Fitting a minibinder to an acidic helix

A protein surface crowded with aspartate and glutamate is an awkward place to bind. Carboxylates are comfortable in water, and a binder that covers them must make up for the water it displaces. That is the problem posed by a largely helical site on a glutaredoxin-like domain from Microbacteriaceae. Every structure here, and every gain, loss or tie, is a computed estimate rather than a measurement.

Target: MTTLTLIGKPDCHLCDVASEIIDTVIAEMPDAAAENIEIVEASIQEDPALYDLWWEKIPVVLIDGELHAHWRLSADRLRSALEDAVVSDMKETR

Starting binder: SNNMSPKSIDRLFKILAAKLKKKKARGASEKEKGRTIARMRELIEMAAGNPELVRKLEEMLAAVL

Predicted complex (target, then binder):
Amino acid sequence: MTTLTLIGKPDCHLCDVASEIIDTVIAEMPDAAAENIEIVEASIQEDPALYDLWWEKIPVVLIDGELHAHWRLSADRLRSALEDAVVSDMKETR
Amino acid sequence: SNNMSPKSIDRLFKILAAKLKKKKARGASEKEKGRTIARMRELIEMAAGNPELVRKLEEMLAAVL
Repeated sequence: MTTLTLIGKPDCHLCDVASEIIDTVIAEMPDAAAENIEIVEASIQEDPALYDLWWEKIPVVLIDGELHAHWRLSADRLRSALEDAVVSDMKETR
Repeated sequence: SNNMSPKSIDRLFKILAAKLKKKKARGASEKEKGRTIARMRELIEMAAGNPELVRKLEEMLAAVL
């Protein structure tokens, strides 16, 4: 299972754009990959630790807890990173 | 985009339905829920050439509203 975390806040246009890119990229991936990706959304307004780390950088995308991108998200780079992470995670579970 | 396959439409709709459920559970605003619902309705419009898919998506939407 690969975990994608989107860190943002309510009423954030760039966060909304990032969310839409994420959803569409995953929807267009092959079934084998898409079925092994979990999307987690978190808000800096609900978690002081996230606020302290990320308030200047939202939207932030983490893949398996590691920073993938902040502010702007590229659909192509995201798809490639998710494909690599899914393959890596499948090898670890075997 | 306008060229999504029926399979991609179905998967995106399921992603959005799960998001709407989470937003409802945490008490999200009508504006925030409305954005998700609007995207789901757009997918039903994109599926218009596939009556079986339209029926499935409309049933799924009704279940999460």

The 65-residue binder approaches with two helices. On the first, Leu12 and Ile15 cover the target's Asp23 and Ala27, while Lys7, Arg11 and Lys19 pair with target acids. The second supplies Arg35 and Arg39. All substitutions are in the binder, and each mutant is built on and compared with the best design so far, the incumbent.

Q: What do p.Ser8Ala, p.Ala17Val, p.Lys23Arg and p.Leu65Gln do together?

A: Predicted binding is stronger, and the mutant becomes the incumbent. On the first helix, Ser8 donated a hydrogen bond to the backbone of target Ala27, whereas Ala8 rests against target Glu28. Arg23 forms a salt bridge to target Glu41 that the lysine lacked. Positions 17 and 65 make no lasting contact. Either new interaction could help, but neither is tested alone.

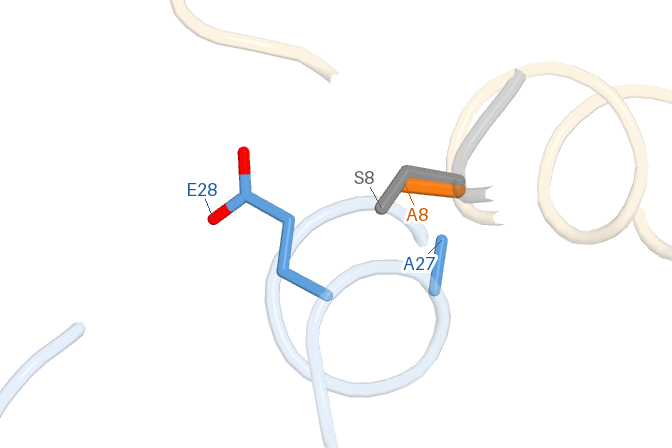
The p.Ser8Ala substitution beside target Ala27 and Glu28, with the old side chain gray, the new one orange and target residues blue. Each close-up shows one of several predicted models, with close polar atoms joined by dashes; some don't hold up in repeat predictions, and the text doesn't count them.

Q: What about p.Phe13Gln in the first helix and p.Glu42Ala in the second?

A: Computed binding goes up, and both are kept. Neither position touches the target, so the effect is presumably indirect, perhaps through removal of a negative charge. Elsewhere, binder Lys22 gains a hydrogen bond to the backbone of target Ile39, and binder Arg26 and Lys31 pair with target Glu46 and Asp11, respectively. Binder Arg11 loses its hydrogen bonds to the target backbone.

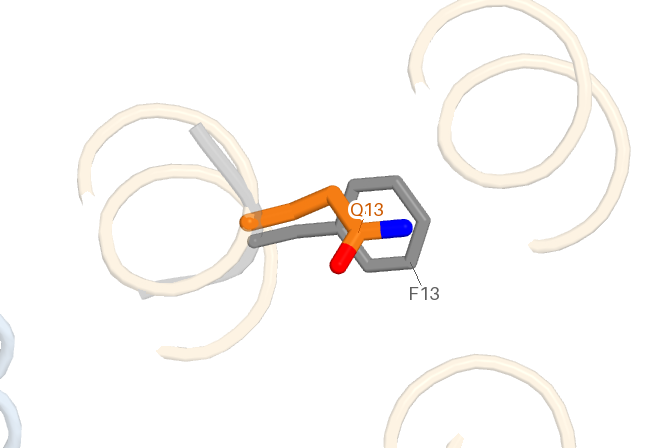
The p.Phe13Gln substitution, with no target residue near enough to draw.

Q: How do p.Ala8Thr and p.Arg11Tyr fare, early in the first helix?

A: Predicted binding is far weaker, with no reliable placement on the target. Binder Arg11 lay across target Ala27, Asp31 and Ala34, forming salt bridges with Asp31 and Glu35. Tyrosine cannot supply that charge, and a branched threonine may fit poorly where alanine met target Glu28.

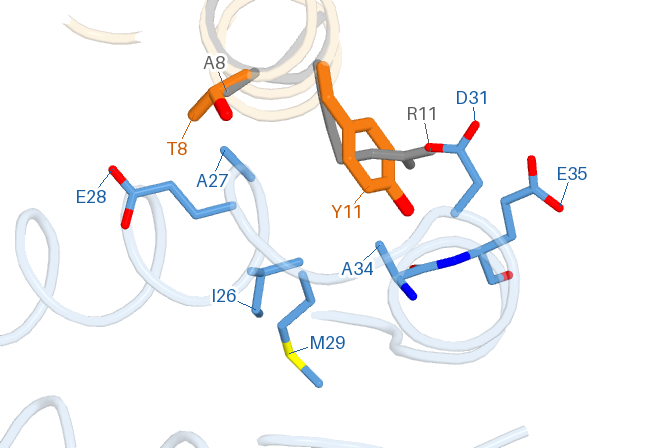
The p.Arg11Tyr and p.Ala8Thr substitutions laid onto the incumbent's pose, near target Ala27, Glu28, Asp31, Ala34 and Glu35.

Q: What follows from p.Ala18Glu in the first helix and p.Lys33Leu in the second?

A: The mutant comes out ahead in the prediction and takes over as incumbent. Neither position contacts the target before or after, and binder Lys31 loses its salt bridge to target Asp11. The contacts do not explain this gain.

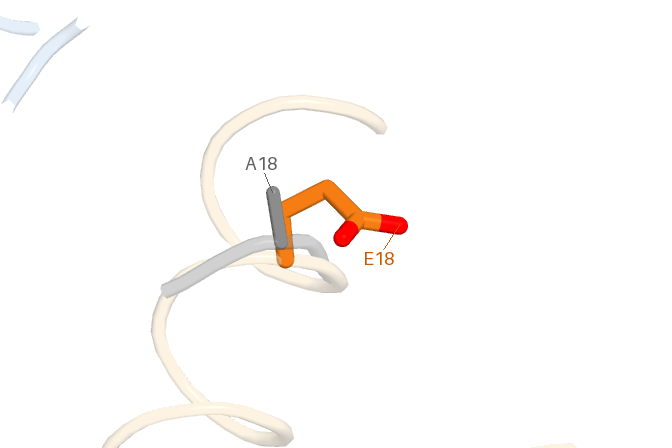
The p.Ala18Glu substitution, with no target residue in drawing range.

Q: What happens with p.Leu12Ile and p.Arg26Tyr, both in the first helix?

A: Computed binding drops steeply, and no dependable complex emerges. Binder Leu12 sat against target Asp23 and Ala27, and isoleucine, branching nearer the backbone, may not fill the same space. Tyrosine also removes the charge of Arg26, which in this incumbent pairs with target Glu41.

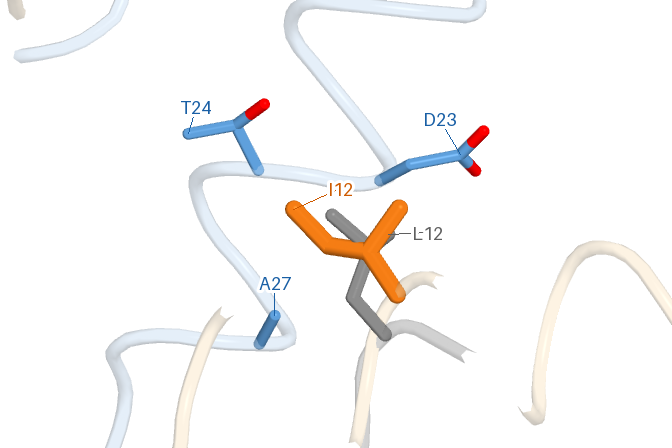
The p.Leu12Ile substitution beside target Asp23, Thr24 and Ala27.

Q: Do p.Asp10His and p.Lys14Glu, on the same helix, make a difference?

A: The pair is predicted to be harmless, with no clear gain, so the incumbent stays. Neither the old nor the new side chains engage the target, which probably explains the tolerance.

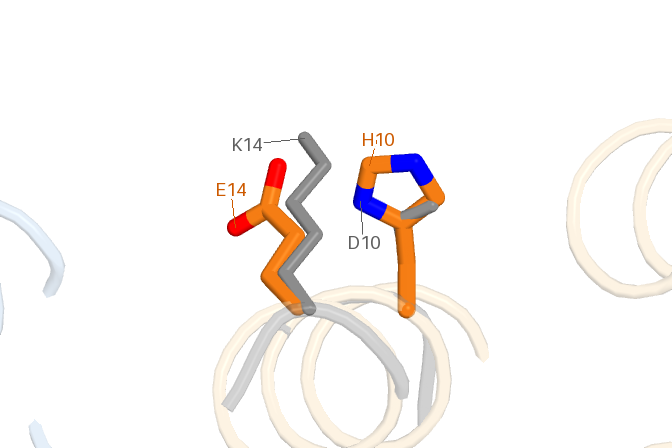
The p.Asp10His and p.Lys14Glu substitutions, with no target residue close enough to show.

Q: How does the second helix respond to p.Arg35Lys and p.Arg39Trp?

A: Predicted binding is about the same, and the mutant is not adopted. Lys35 preserves the salt bridge to target Asp16. Trp39 gives up arginine's salt bridge to target Asp23 but lies against both Glu20 and Asp23, so broad contact may substitute for charge. Binder Lys31 regains its pairing with target Asp11, while binder Glu32 comes close to the like-charged target Asp11 and Asp16, possibly offsetting it.

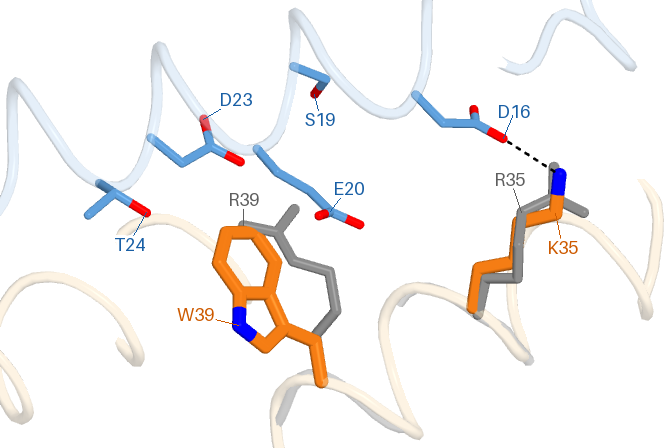
The p.Arg39Trp and p.Arg35Lys substitutions near target Asp16, Glu20 and Asp23.

Q: Back on the first helix, what comes of p.Ala8Val and p.Leu12Met?

A: The mutant comes out behind in the prediction. Val8 adds target Ala27 to its contacts, Met12 adds target Thr24, and binder Arg11 recovers its hydrogen bonds to the target backbone. Extra contact evidently need not mean a better fit; these side chains may suit the space less well than alanine and leucine.

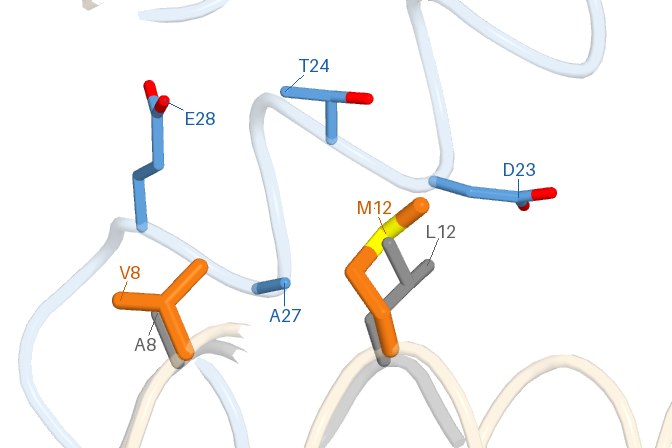
The p.Leu12Met and p.Ala8Val substitutions beside target Asp23, Thr24, Ala27 and Glu28.

Q: What is the effect of p.Met4Arg in the opening loop with p.Arg39Lys in the second helix?

A: Computed binding goes down. Arg4 replaces methionine's packing on target Glu28 with a salt bridge, while binder Ala8 loses touch with that residue. Lys39 only grazes target Glu20 and no longer pairs with target Asp23. Positive charge alone seems insufficient at 39, although the loop change may share the cost.

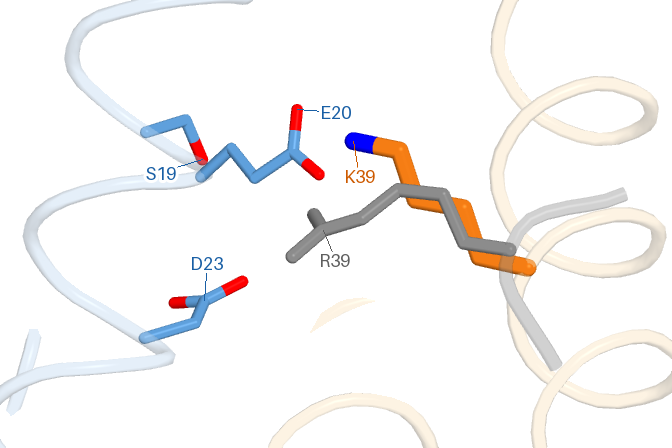
The p.Arg39Lys substitution near target Ser19, Glu20 and Asp23.

Q: How about p.Ala8Tyr, p.Leu16Asn, p.Arg23Trp and p.Arg39Gln, spread over both helices?

A: The combination is predicted to be very harmful, leaving the binding arrangement uncertain. It removes the arginines that paired with target Glu41 and Asp23 and puts a large ring where alanine met target Glu28. Binder Leu16 only brushed target Asp23, but asparagine might unsettle its helix. The causes cannot be separated.

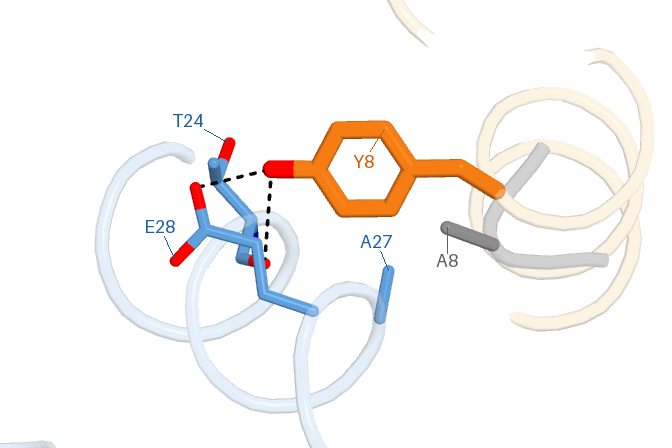
The p.Ala8Tyr substitution beside target Thr24, Ala27 and Glu28.

Q: Where do p.Ile15Phe in the first helix and p.Lys31Ile in the second lead?

A: Predicted binding is much weaker. Phe15 touches the same target residues as isoleucine did, Asp23, Ile26 and Ala27, and position 31 loses only a faint contact with target Asp11. However, binder Arg26 parts from target Glu41, and binder Arg11 stops packing on target Asp31 while regaining its backbone hydrogen bonds. The larger ring may be shifting the helix.

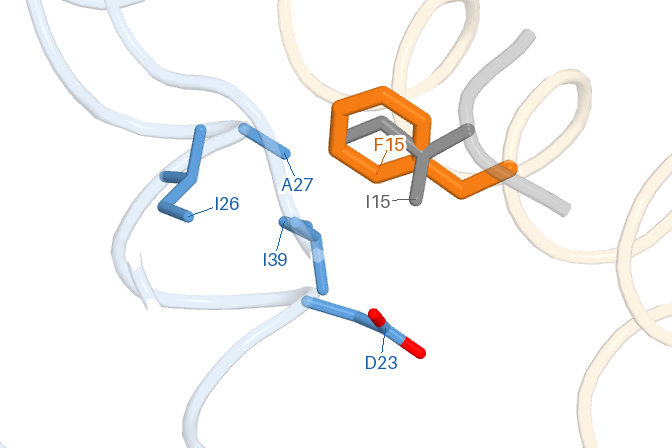
The p.Ile15Phe substitution among target Asp23, Ile26, Ala27 and Ile39.

Q: What results from p.Leu16Ile and p.Arg39Glu?

A: The mutant falls far behind in the prediction, with no trustworthy pose. Glutamate puts a negative charge where arginine met target Glu20 and Asp23, making repulsion a likely cause. The swap at 16, on the fringe of the interface, may also contribute.

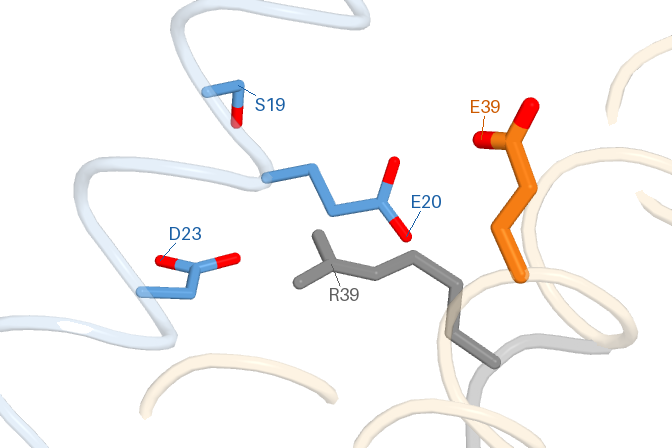
The p.Arg39Glu substitution near target Ser19, Glu20 and Asp23.

Q: And p.Lys19Gln with p.Arg39Ile, one on each helix?

A: Computed binding falls sharply, and the binder has no convincing placement. Its Lys19 formed a hydrogen bond with target Ser19 and salt bridges with target Asp23 and Glu41. With Arg39 also gone, target Asp23 loses both its positive partners, which plausibly accounts for the drop.

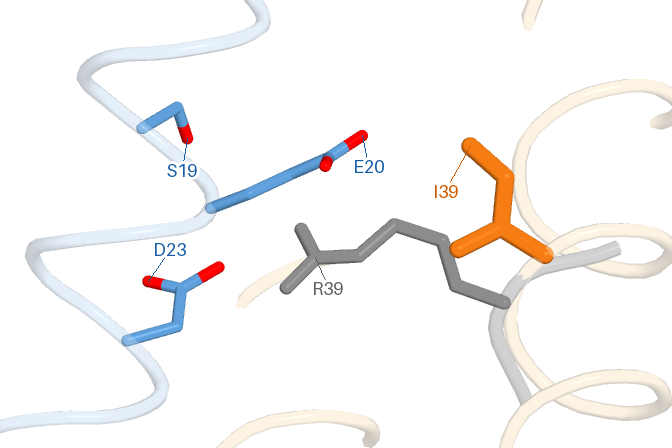
The p.Arg39Ile substitution laid onto the incumbent's pose, near target Ser19, Glu20 and Asp23.

Q: What does p.Leu12Met do alongside p.Arg26Glu?

A: Predicted binding is far weaker. Met12 again reaches target Thr24, and binder Arg11 again bonds to the target backbone. Glu26 makes no steady contact where arginine paired with target Glu41. The loss exceeds that of the earlier Met12 mutant, which points to the charge reversal without isolating it.

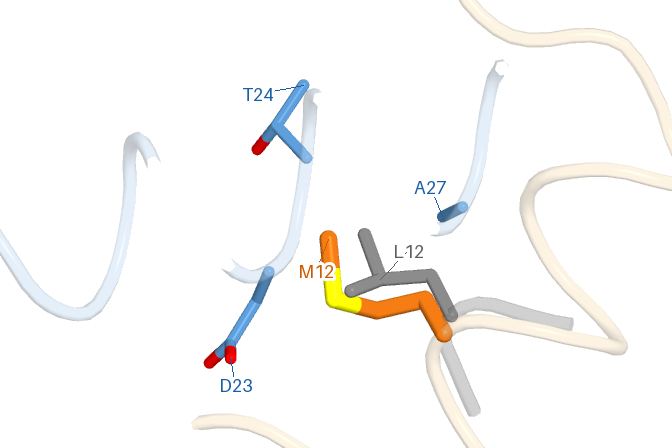
The p.Leu12Met substitution beside target Asp23, Thr24 and Ala27.

Q: How do p.Leu12Arg and p.Ile15Leu, a helical turn apart, perform?

A: They are predicted to be very harmful, and no credible complex forms in the model. Both original side chains covered target Asp23 and Ala27, with Ile15 also reaching target Ile26. Arginine might seem suited to an acidic target, but here it probably puts charge into a nonpolar contact that leucine at 15 also reshapes.

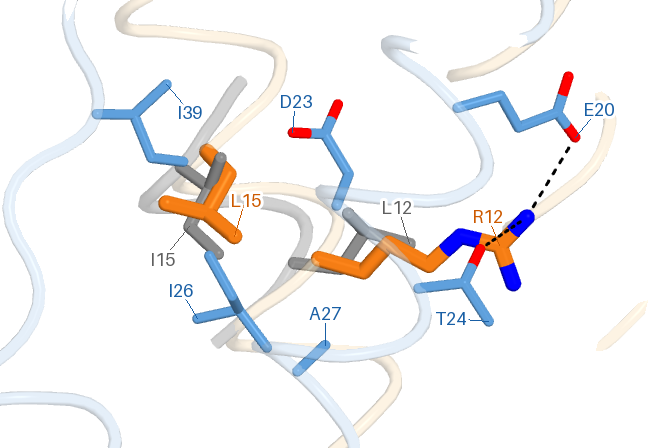
The p.Leu12Arg and p.Ile15Leu substitutions near target Asp23, Thr24, Ile26 and Ala27.

Q: What happens with p.Leu12Gln, p.Lys19Phe, p.Arg23Ala and p.Arg39Pro?

A: Computed binding goes down heavily, leaving the pose in doubt. A polar side chain replaces the leucine on target Ala27, and the binder loses its salt bridges to target Asp23 and most of those to Glu41. Proline could also distort the second helix.

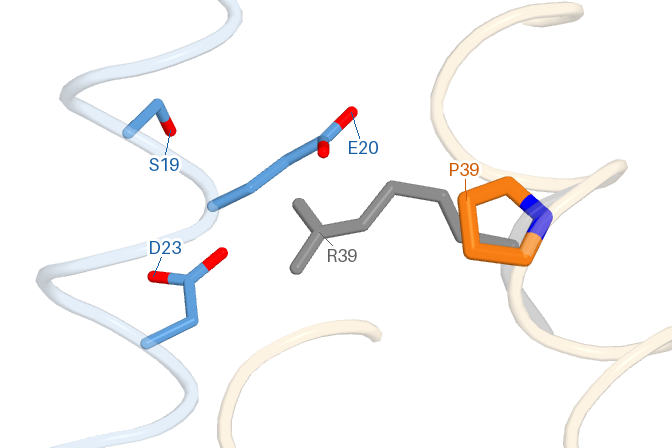
The p.Arg39Pro substitution laid onto the incumbent's pose, near target Ser19, Glu20 and Asp23.

The best design carries p.Ser8Ala, p.Phe13Gln, p.Ala17Val, p.Ala18Glu, p.Lys23Arg, p.Lys33Leu, p.Glu42Ala and p.Leu65Gln. Its interface is confidently modelled, and its predicted binding is far stronger than the starting binder's.

Final binder: SNNMSPKAIDRLQKILVEKLKKRKARGASEKELGRTIARMRALIEMAAGNPELVRKLEEMLAAVQ

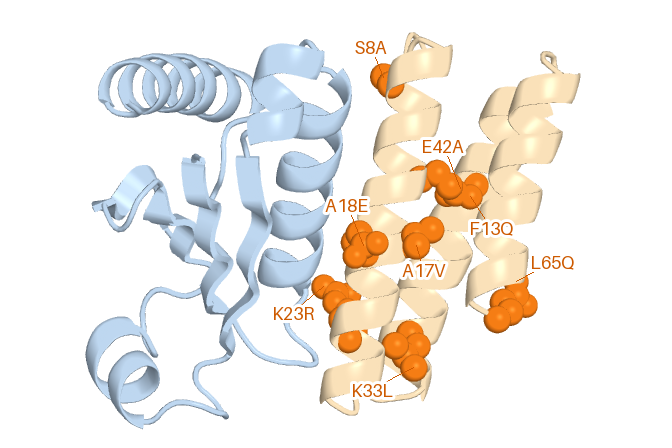
The final complex, with the target pale blue, the binder pale orange and side chains that differ from the start as orange spheres.

The predictions favor a compact nonpolar center surrounded by positive charge. At the center, binder Leu12 and Ile15 cover target Asp23, Ile26 and Ala27, while small Ala8 and nearby Met4 meet target Glu28. Around it, binder Lys7 and Arg11 pair with target Asp31, binder Lys19 bridges target Asp23 and Glu41, and binder Arg23 and Arg26 also engage target Glu41. On the second helix, position 35 appears to accept arginine or lysine opposite target Asp16. Position 39 seems to need a large side chain that lies along target Glu20, either arginine or tryptophan.

The predictions disfavor enlarging position 8, reshaping 12 or 15, removing the charge at 11 or 19, and placing acids at 26 or 39. Since substitutions always come in groups, these preferences remain inferences. Positions away from the target also deserve attention, as they can raise predicted binding without touching it.